User: A tryptophan lies among aromatic neighbours at a site on this target, a nuclear transport factor 2 family protein from Planctomycetota. What does a nanobody need there?

Target: MPLTPAQSQAFADRWYAAWNSHSIDAIMACYDERIEHSSPFIKRYNNSDDLALRGKPAVRDYFARALERNPTLRFDPMFVTTGLESVILVYRRMSGDLAAEIFFLSPEGLIARSVSHYG

Starting nanobody: QVQLVESGGGLVQAGGSLRLSCAASGSDIEKAVMGWYRQAPGKQRELVAAINGGGRTIYADSVKGRFTISRDNAKNTVYLQMNSLKPGDTAVYYCNLNEDPFDPEDNYWGQGTQVTVSS

Predicted complex (target, then binder):
């Protein structure tokens, strides 16, 4: 089923609110049980050749450590674009640098695959 | 390699002032979120103040109006001016540098400087 721009914006609002509240439970509520998450940093985090984190527990641990390291973490929204079953979010981080997320959504509207990009 | 060296701690009477300095090497603080954290005995480390490269600041409620964070990019140094000190401000104060909260190798801590406020 195709996403609408309104659905993408509603999803983005929830995702930003969750992250900016620093609530790991609210953040993980956006994610599917079988989430596959990748980013430029995953190889170092995994300390292996595996380029993705798989499953809610692994992704939860990764995100929780990021929040713990950075109580000042905040995402300032810029753009939301809509694909067939995916959404791209572009935002500024607390540092002022750009970041982007590609989220592939399940039929239930949860993040089933995510790819983080940093500028 | 990134190093953070705090200085300026010491013993001071209640109502007094101290200025903490954190000199960074191996990373450009202009690109980072710089922070001061403190940890009193038996308590968890807590955020005191943070500043980004553009000068945006965040303060804990307990220090607003009394503490000022600032940075000198030419000296690659961040400061915490602490005025109207109270015995409850007694703690080890830590400098933090974080350029990317999701990169486990981009979150650096100093070794801390003791601040003791006597009544």
């Amino acid at each position: 089923m195709p996403l609408t721009p309104a659905q993408s914006q509603a999803f983005a609002d929830r995702w930003y609110a969750a992250w900016n509240s620093h609530s790991i439970d609210a953040i993980m509520a956006c994610y599917d049980e079988r989430i596959e998450h990748s980013s430029p940093f995953i190889k170092r985090y995994n300390n292996s050749d595996d380029l993705a984190l798989r499953g809610k527990p692994a992704v939860r641990d990764y995100f929780a450590r990021a929040l713990e390291r950075n109580p000042t973490l905040r995402f300032d929204p810029m753009f939301v674009t809509t694909g067939l079953e995916s959404v791209i979010l572009v935002y500024r981080r607390m540092s002022g640098d750009l970041a982007a997320e590609i989220f592939f959504l399940s039929p239930e509207g949860l993040i089933a695959r995510s790819v983080s990009h940093y500028g | 390699q990134v190093q953070l060296v705090e200085s300026g701690g010491g013993l001071v009477q209640a109502g007094g002032s101290l200025r903490l300095s954190c000199a960074a090497s191996g990373s450009d603080i202009e690109k980072a979120v710089m922070g001061w954290y403190r940890q009193a005995p038996g308590k968890q480390r807590e955020l005191v103040a943070a500043i980004n490269g553009g000068g945006r600041t965040i303060y804990a409620d307990s220090v607003k109006g009394r503490f000022t964070i600032s940075r000198d990019n030419a000296k690659n140094t961040v400061y915490l001016q602490m005025n109207s000190l109270k015995p409850g401000d007694t703690a080890v104060y830590y400098c933090n540098l974080n350029e990317d909260p999701f990169d486990p190798e981009d979150n650096y801590w100093g070794q801390g400087t003791q601040v003791t406020v006597s009544s």

Advisor: Mutations offer clues, though every structure and outcome here is computed, not measured. Each candidate is compared with the parent sequence, the best design so far. Numbering is sequential along each chain, not an antibody scheme.

User: What does P101W do?

Advisor: Pro101 in the binder's CDR3 touches target Asn70 and Leu73 and makes a backbone hydrogen bond to Arg69. The candidate scores below the parent sequence. No reliable pose emerges; tryptophan may be too bulky, or the loop may need proline's rigidity.

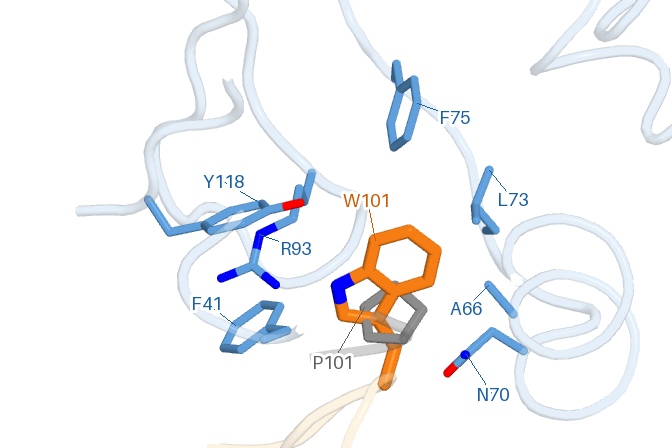
P101W near target Asn70 and Leu73, with the old side chain gray, the new one orange and target residues blue. Each close-up shows one of several predicted models, with close polar atoms joined by dashes; only those that persist from model to model count as bonds in the text.

User: And D100R with D103V?

Advisor: Both CDR3 aspartates touch target Phe41, with Asp100 salt-bridging to target Arg93 and Asp103 to Arg44. This pair scores below the parent sequence. Its placement is uncertain, but removing acids and adding a positive charge plausibly suits those arginines poorly.

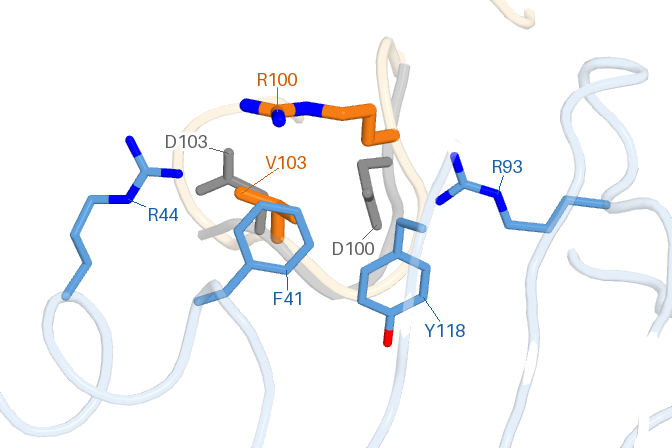
D100R and D103V, laid onto the earlier pose, near target Phe41, Arg44 and Arg93.

User: What about F102M with D103E?

Advisor: Binder Phe102 nestles among target Trp19, Tyr62, Phe63, Ala66, Leu73 and Phe75, while Asp103 pairs with target Arg44. The result scores below the parent sequence, without a dependable pose. Methionine may fill the aromatic pocket less well, or the longer acid may fit badly.

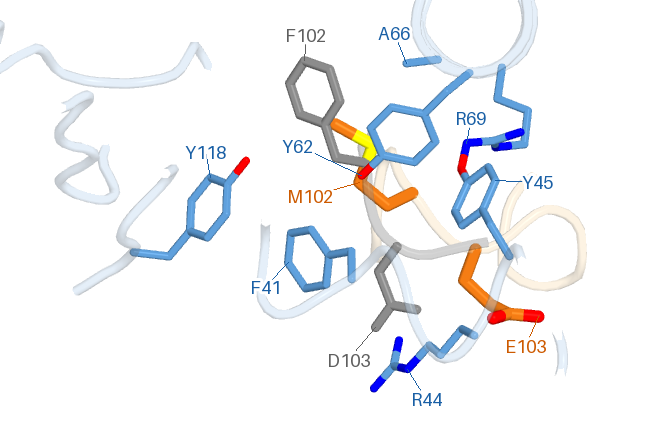
F102M and D103E beside target Phe41, Arg44 and Tyr62.

User: How does A50Y fare?

Advisor: Ala50 in CDR2 rests against target Thr72. The candidate scores about level with the parent sequence and is not kept. Tyrosine reaches target Pro71, but some contacts with Met94 disappear, perhaps cancelling any gain.

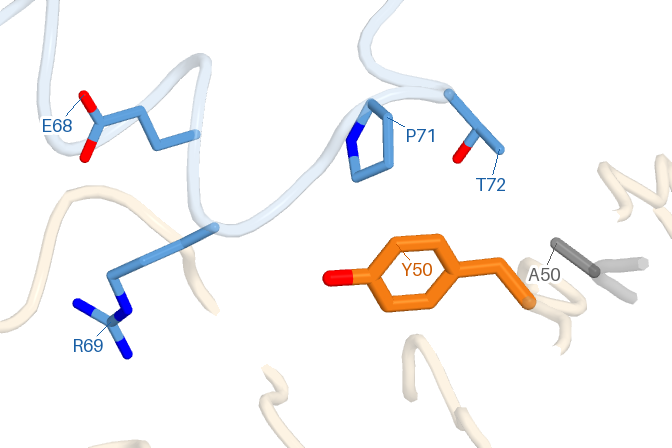
A50Y near target Pro71 and Thr72.

User: And N52I with F102M?

Advisor: Asn52 in CDR2 touches target Met94 and hydrogen-bonds to its backbone; binder Phe102 occupies the pocket. Together the mutations score below the parent sequence. No trustworthy pose results, and losing either the hydrogen bond or the ring could be responsible.

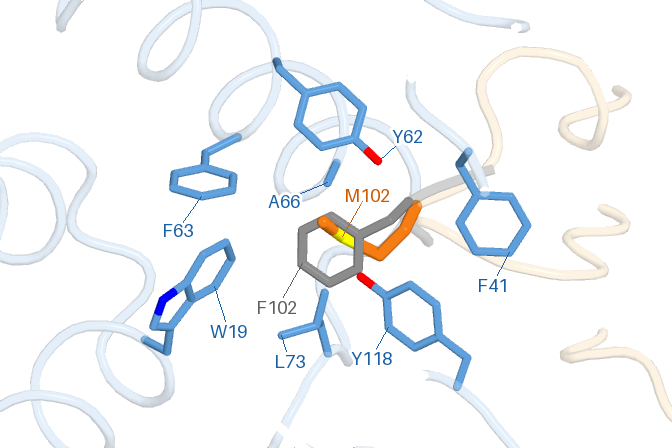
F102M among target Trp19, Tyr62 and Phe63.

User: What happens with V33T?

Advisor: Val33 in CDR1 lies against target Met94 and Ser95. This candidate scores far above the parent sequence and replaces it. Thr33 touches and hydrogen-bonds to target Asn70 and Thr72. Threonine is about valine's size but has a hydroxyl, which probably suits this polar loop. That appears to outweigh losing binder Asn52's hydrogen bond and the salt bridge from binder Arg56 to target Asp76.

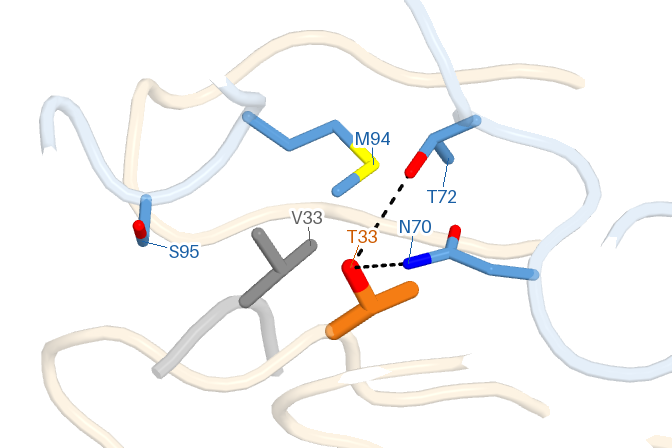
V33T with target Asn70, Thr72, Met94 and Ser95.

User: With Thr33 in place, what does F102R do?

Advisor: Binder Phe102 sits in the same pocket, now also touching target Phe41. Arginine scores far below the parent sequence. There is no convincing pose, likely because burying a charge among hydrophobic side chains is costly.

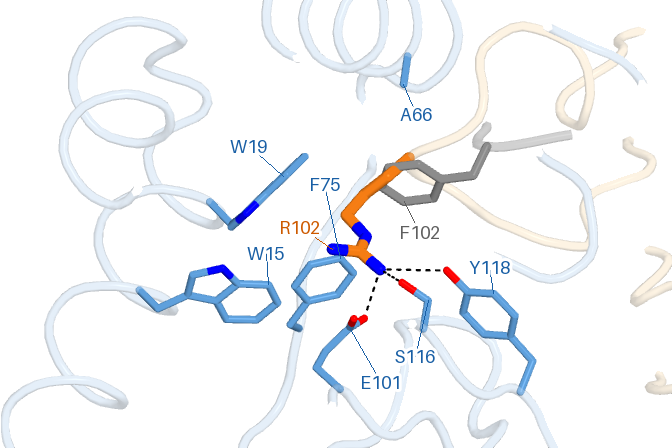
F102R near target Trp19, Ala66 and Phe75.

User: How about R56Y, F102L and E105L together?

Advisor: Binder Arg56 hydrogen-bonds to target Thr72's backbone, Phe102 fills the pocket, and CDR3's Glu105 salt-bridges to target Arg44. The combination scores far below the parent sequence, with its placement unresolved. Lost polar contacts and the missing ring could each contribute.

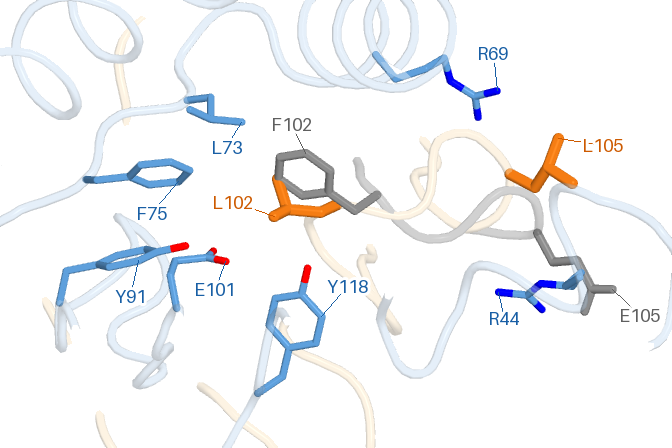
F102L and E105L with target Arg44, Leu73 and Phe75.

User: And T33L?

Advisor: Binder Thr33 hydrogen-bonds to target Asn70 and Thr72. With leucine, the design scores far below the parent sequence. Leucine still touches both residues but makes neither bond, and binder Phe102 loses contact with target Phe63. Packing alone seems insufficient here.

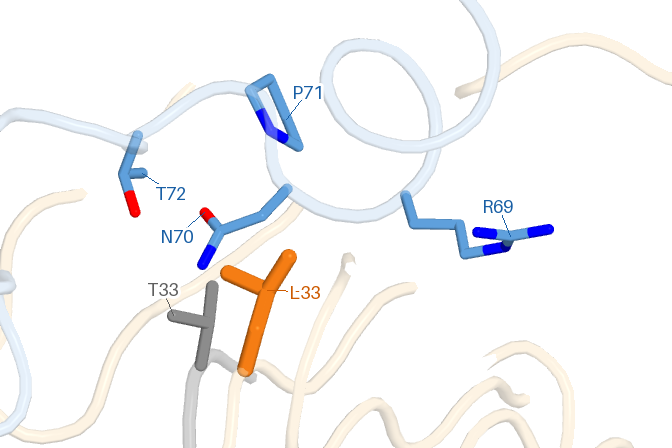
T33L beside target Asn70 and Thr72.

User: What about T33P?

Advisor: This replaces the same hydrogen-bonding threonine, and it too scores far below the parent sequence. No clear pose is predicted. Like valine and leucine, proline lacks a hydroxyl, and it may also distort the backbone.

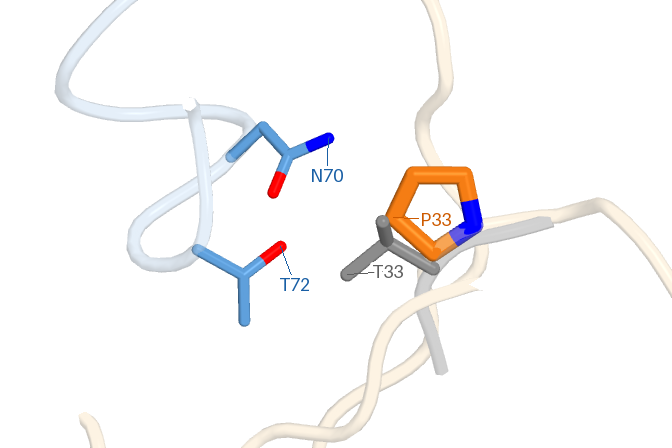
T33P, laid onto the earlier pose, beside target Asn70 and Thr72.

User: How do I58Y and F102I fare?

Advisor: Ile58 in CDR2 contacts target Pro71 and Thr72, and binder Phe102 sits in the pocket. The candidate scores far below the parent sequence and cannot be placed reliably. Branched isoleucine may substitute poorly for a flat ring, though the tyrosine could also crowd the target loop.

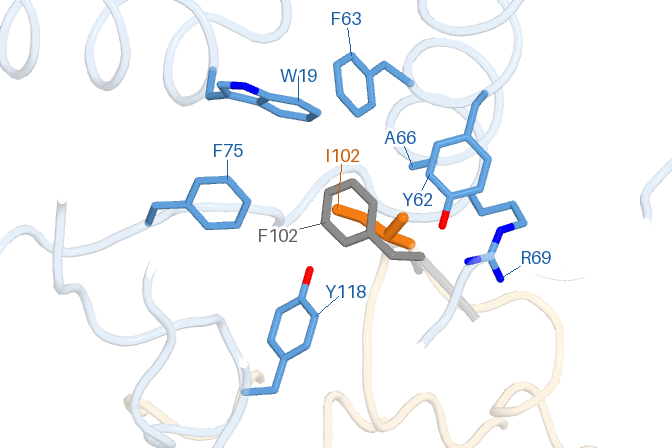
F102I among target Trp19, Tyr62 and Phe75.

User: And G54A, F102L and D103P?

Advisor: Gly54 in CDR2 grazes target Met94, binder Phe102 occupies the pocket, and Asp103 meets target Phe41 and Arg44. These mutations score far below the parent sequence. Without a firm pose, the ring, salt bridge and loop shape are all possible causes.

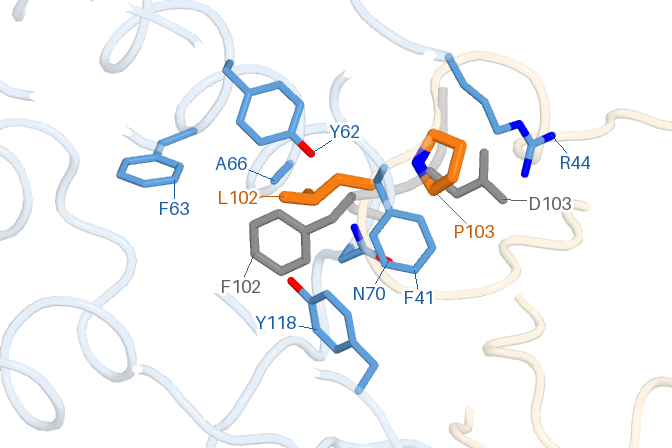
F102L and D103P near target Phe41, Arg44 and Tyr62.

User: What does D103Y do alone?

Advisor: Binder Asp103 leans on target Phe41 and pairs with Arg44. Tyrosine there scores far below the parent sequence. The pose is uncertain, but this single mutation suggests that aspartate's charge, small size or both matter.

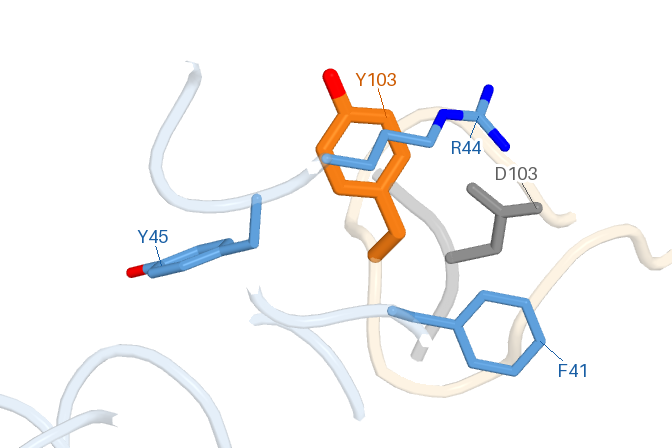
D103Y beside target Phe41, Arg44 and Tyr45.

User: What about N98V with D100N?

Advisor: In CDR3, Asn98 now touches target Arg69, while Asp100 touches target Phe41 and salt-bridges to Arg93. The pair scores above the parent sequence, and both are carried forward. Val98 keeps the Arg69 contact, Asn100 lies against target Phe41, Arg93 and Tyr118, and binder Lys31 reaches target Ser95. Broader packing may repay the lost salt bridge, though neither mutation can be credited alone.

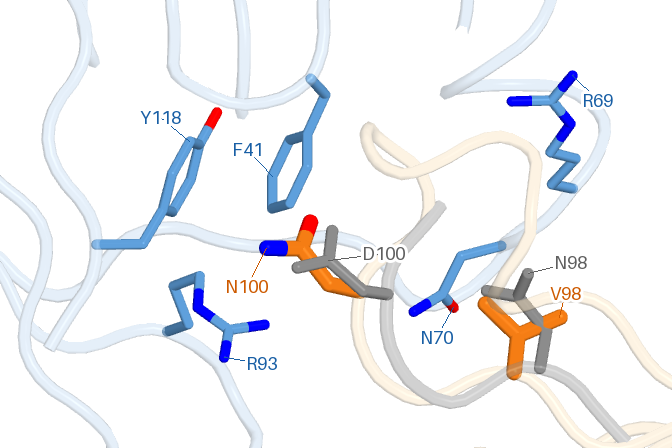
N98V and D100N with target Phe41, Arg69, Arg93 and Tyr118.

User: And E30S?

Advisor: Glu30 in CDR1 has no lasting contact with the target. The candidate scores about the same as the parent sequence, which stays. Serine finds no steady partner either, probably explaining the indifference.

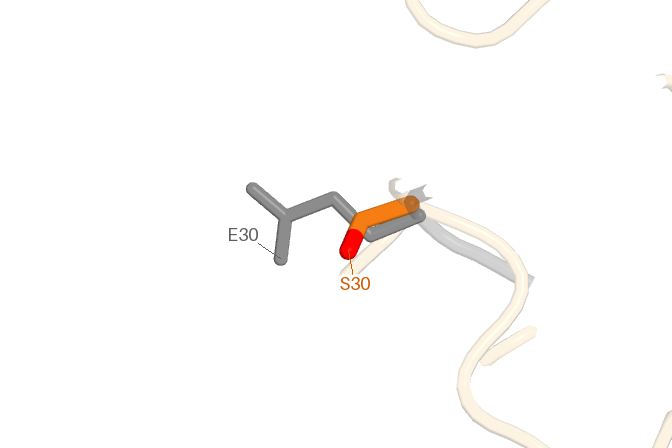
E30S, with no target residue close enough to draw.

User: How do N52D, I58V and N107E fare?

Advisor: Binder Asn52 touches target Thr72 and Met94, Ile58 touches target Thr72, and CDR3's Asn107 touches target Arg69. This candidate scores above the parent sequence and takes its place. Asp52 stays against Thr72, while Val58 only brushes target Pro71 and Thr72. Glu107 adds a salt bridge to Arg69, which also gains backbone hydrogen bonds with binder Asp103 and Asp106. That network is a plausible cause, but the mutations are not tested separately.

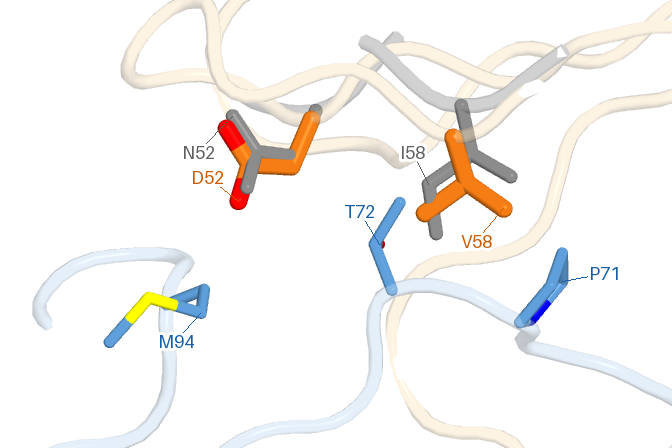
N52D and I58V near target Pro71, Thr72 and Met94.

User: Which design is best overall?

Advisor: The one carrying V33T, N52D, I58V, N98V, D100N and N107E. It scores far above the start in predicted binding, with a confidently modelled interface.

Its sequence: QVQLVESGGGLVQAGGSLRLSCAASGSDIEKATMGWYRQAPGKQRELVAAIDGGGRTVYADSVKGRFTISRDNAKNTVYLQMNSLKPGDTAVYYCNLVENPFDPEDEYWGQGTQVTVSS

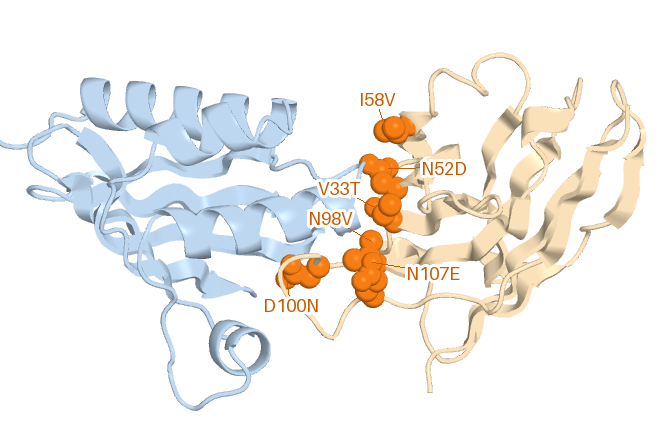
The whole final complex, target pale blue and binder pale orange, with side chains that differ from the start as orange spheres.

User: So what does this target want from a binder?

Advisor: The predictions favor an aromatic anchor with polar contacts around it. Binder Phe102 fills the pocket at target Trp19, with Pro101 beside it in CDR3. Binder Thr33 offers a small, hydroxyl-bearing side chain to target Asn70 and Thr72. Acids meet the target's arginines: binder Asp103 and Glu105 pair with Arg44, and Glu107 with Arg69. Binder position 100 can be a neutral asparagine, at least alongside Val98, and in the final design binder Glu99 pairs with target Arg93.

The predictions disfavor tryptophan at binder position 101, arginine at 102, tyrosine at 103 and the nonpolar residues tried at 33. Aliphatic replacements for Phe102 also look unpromising, although they appear only alongside other mutations.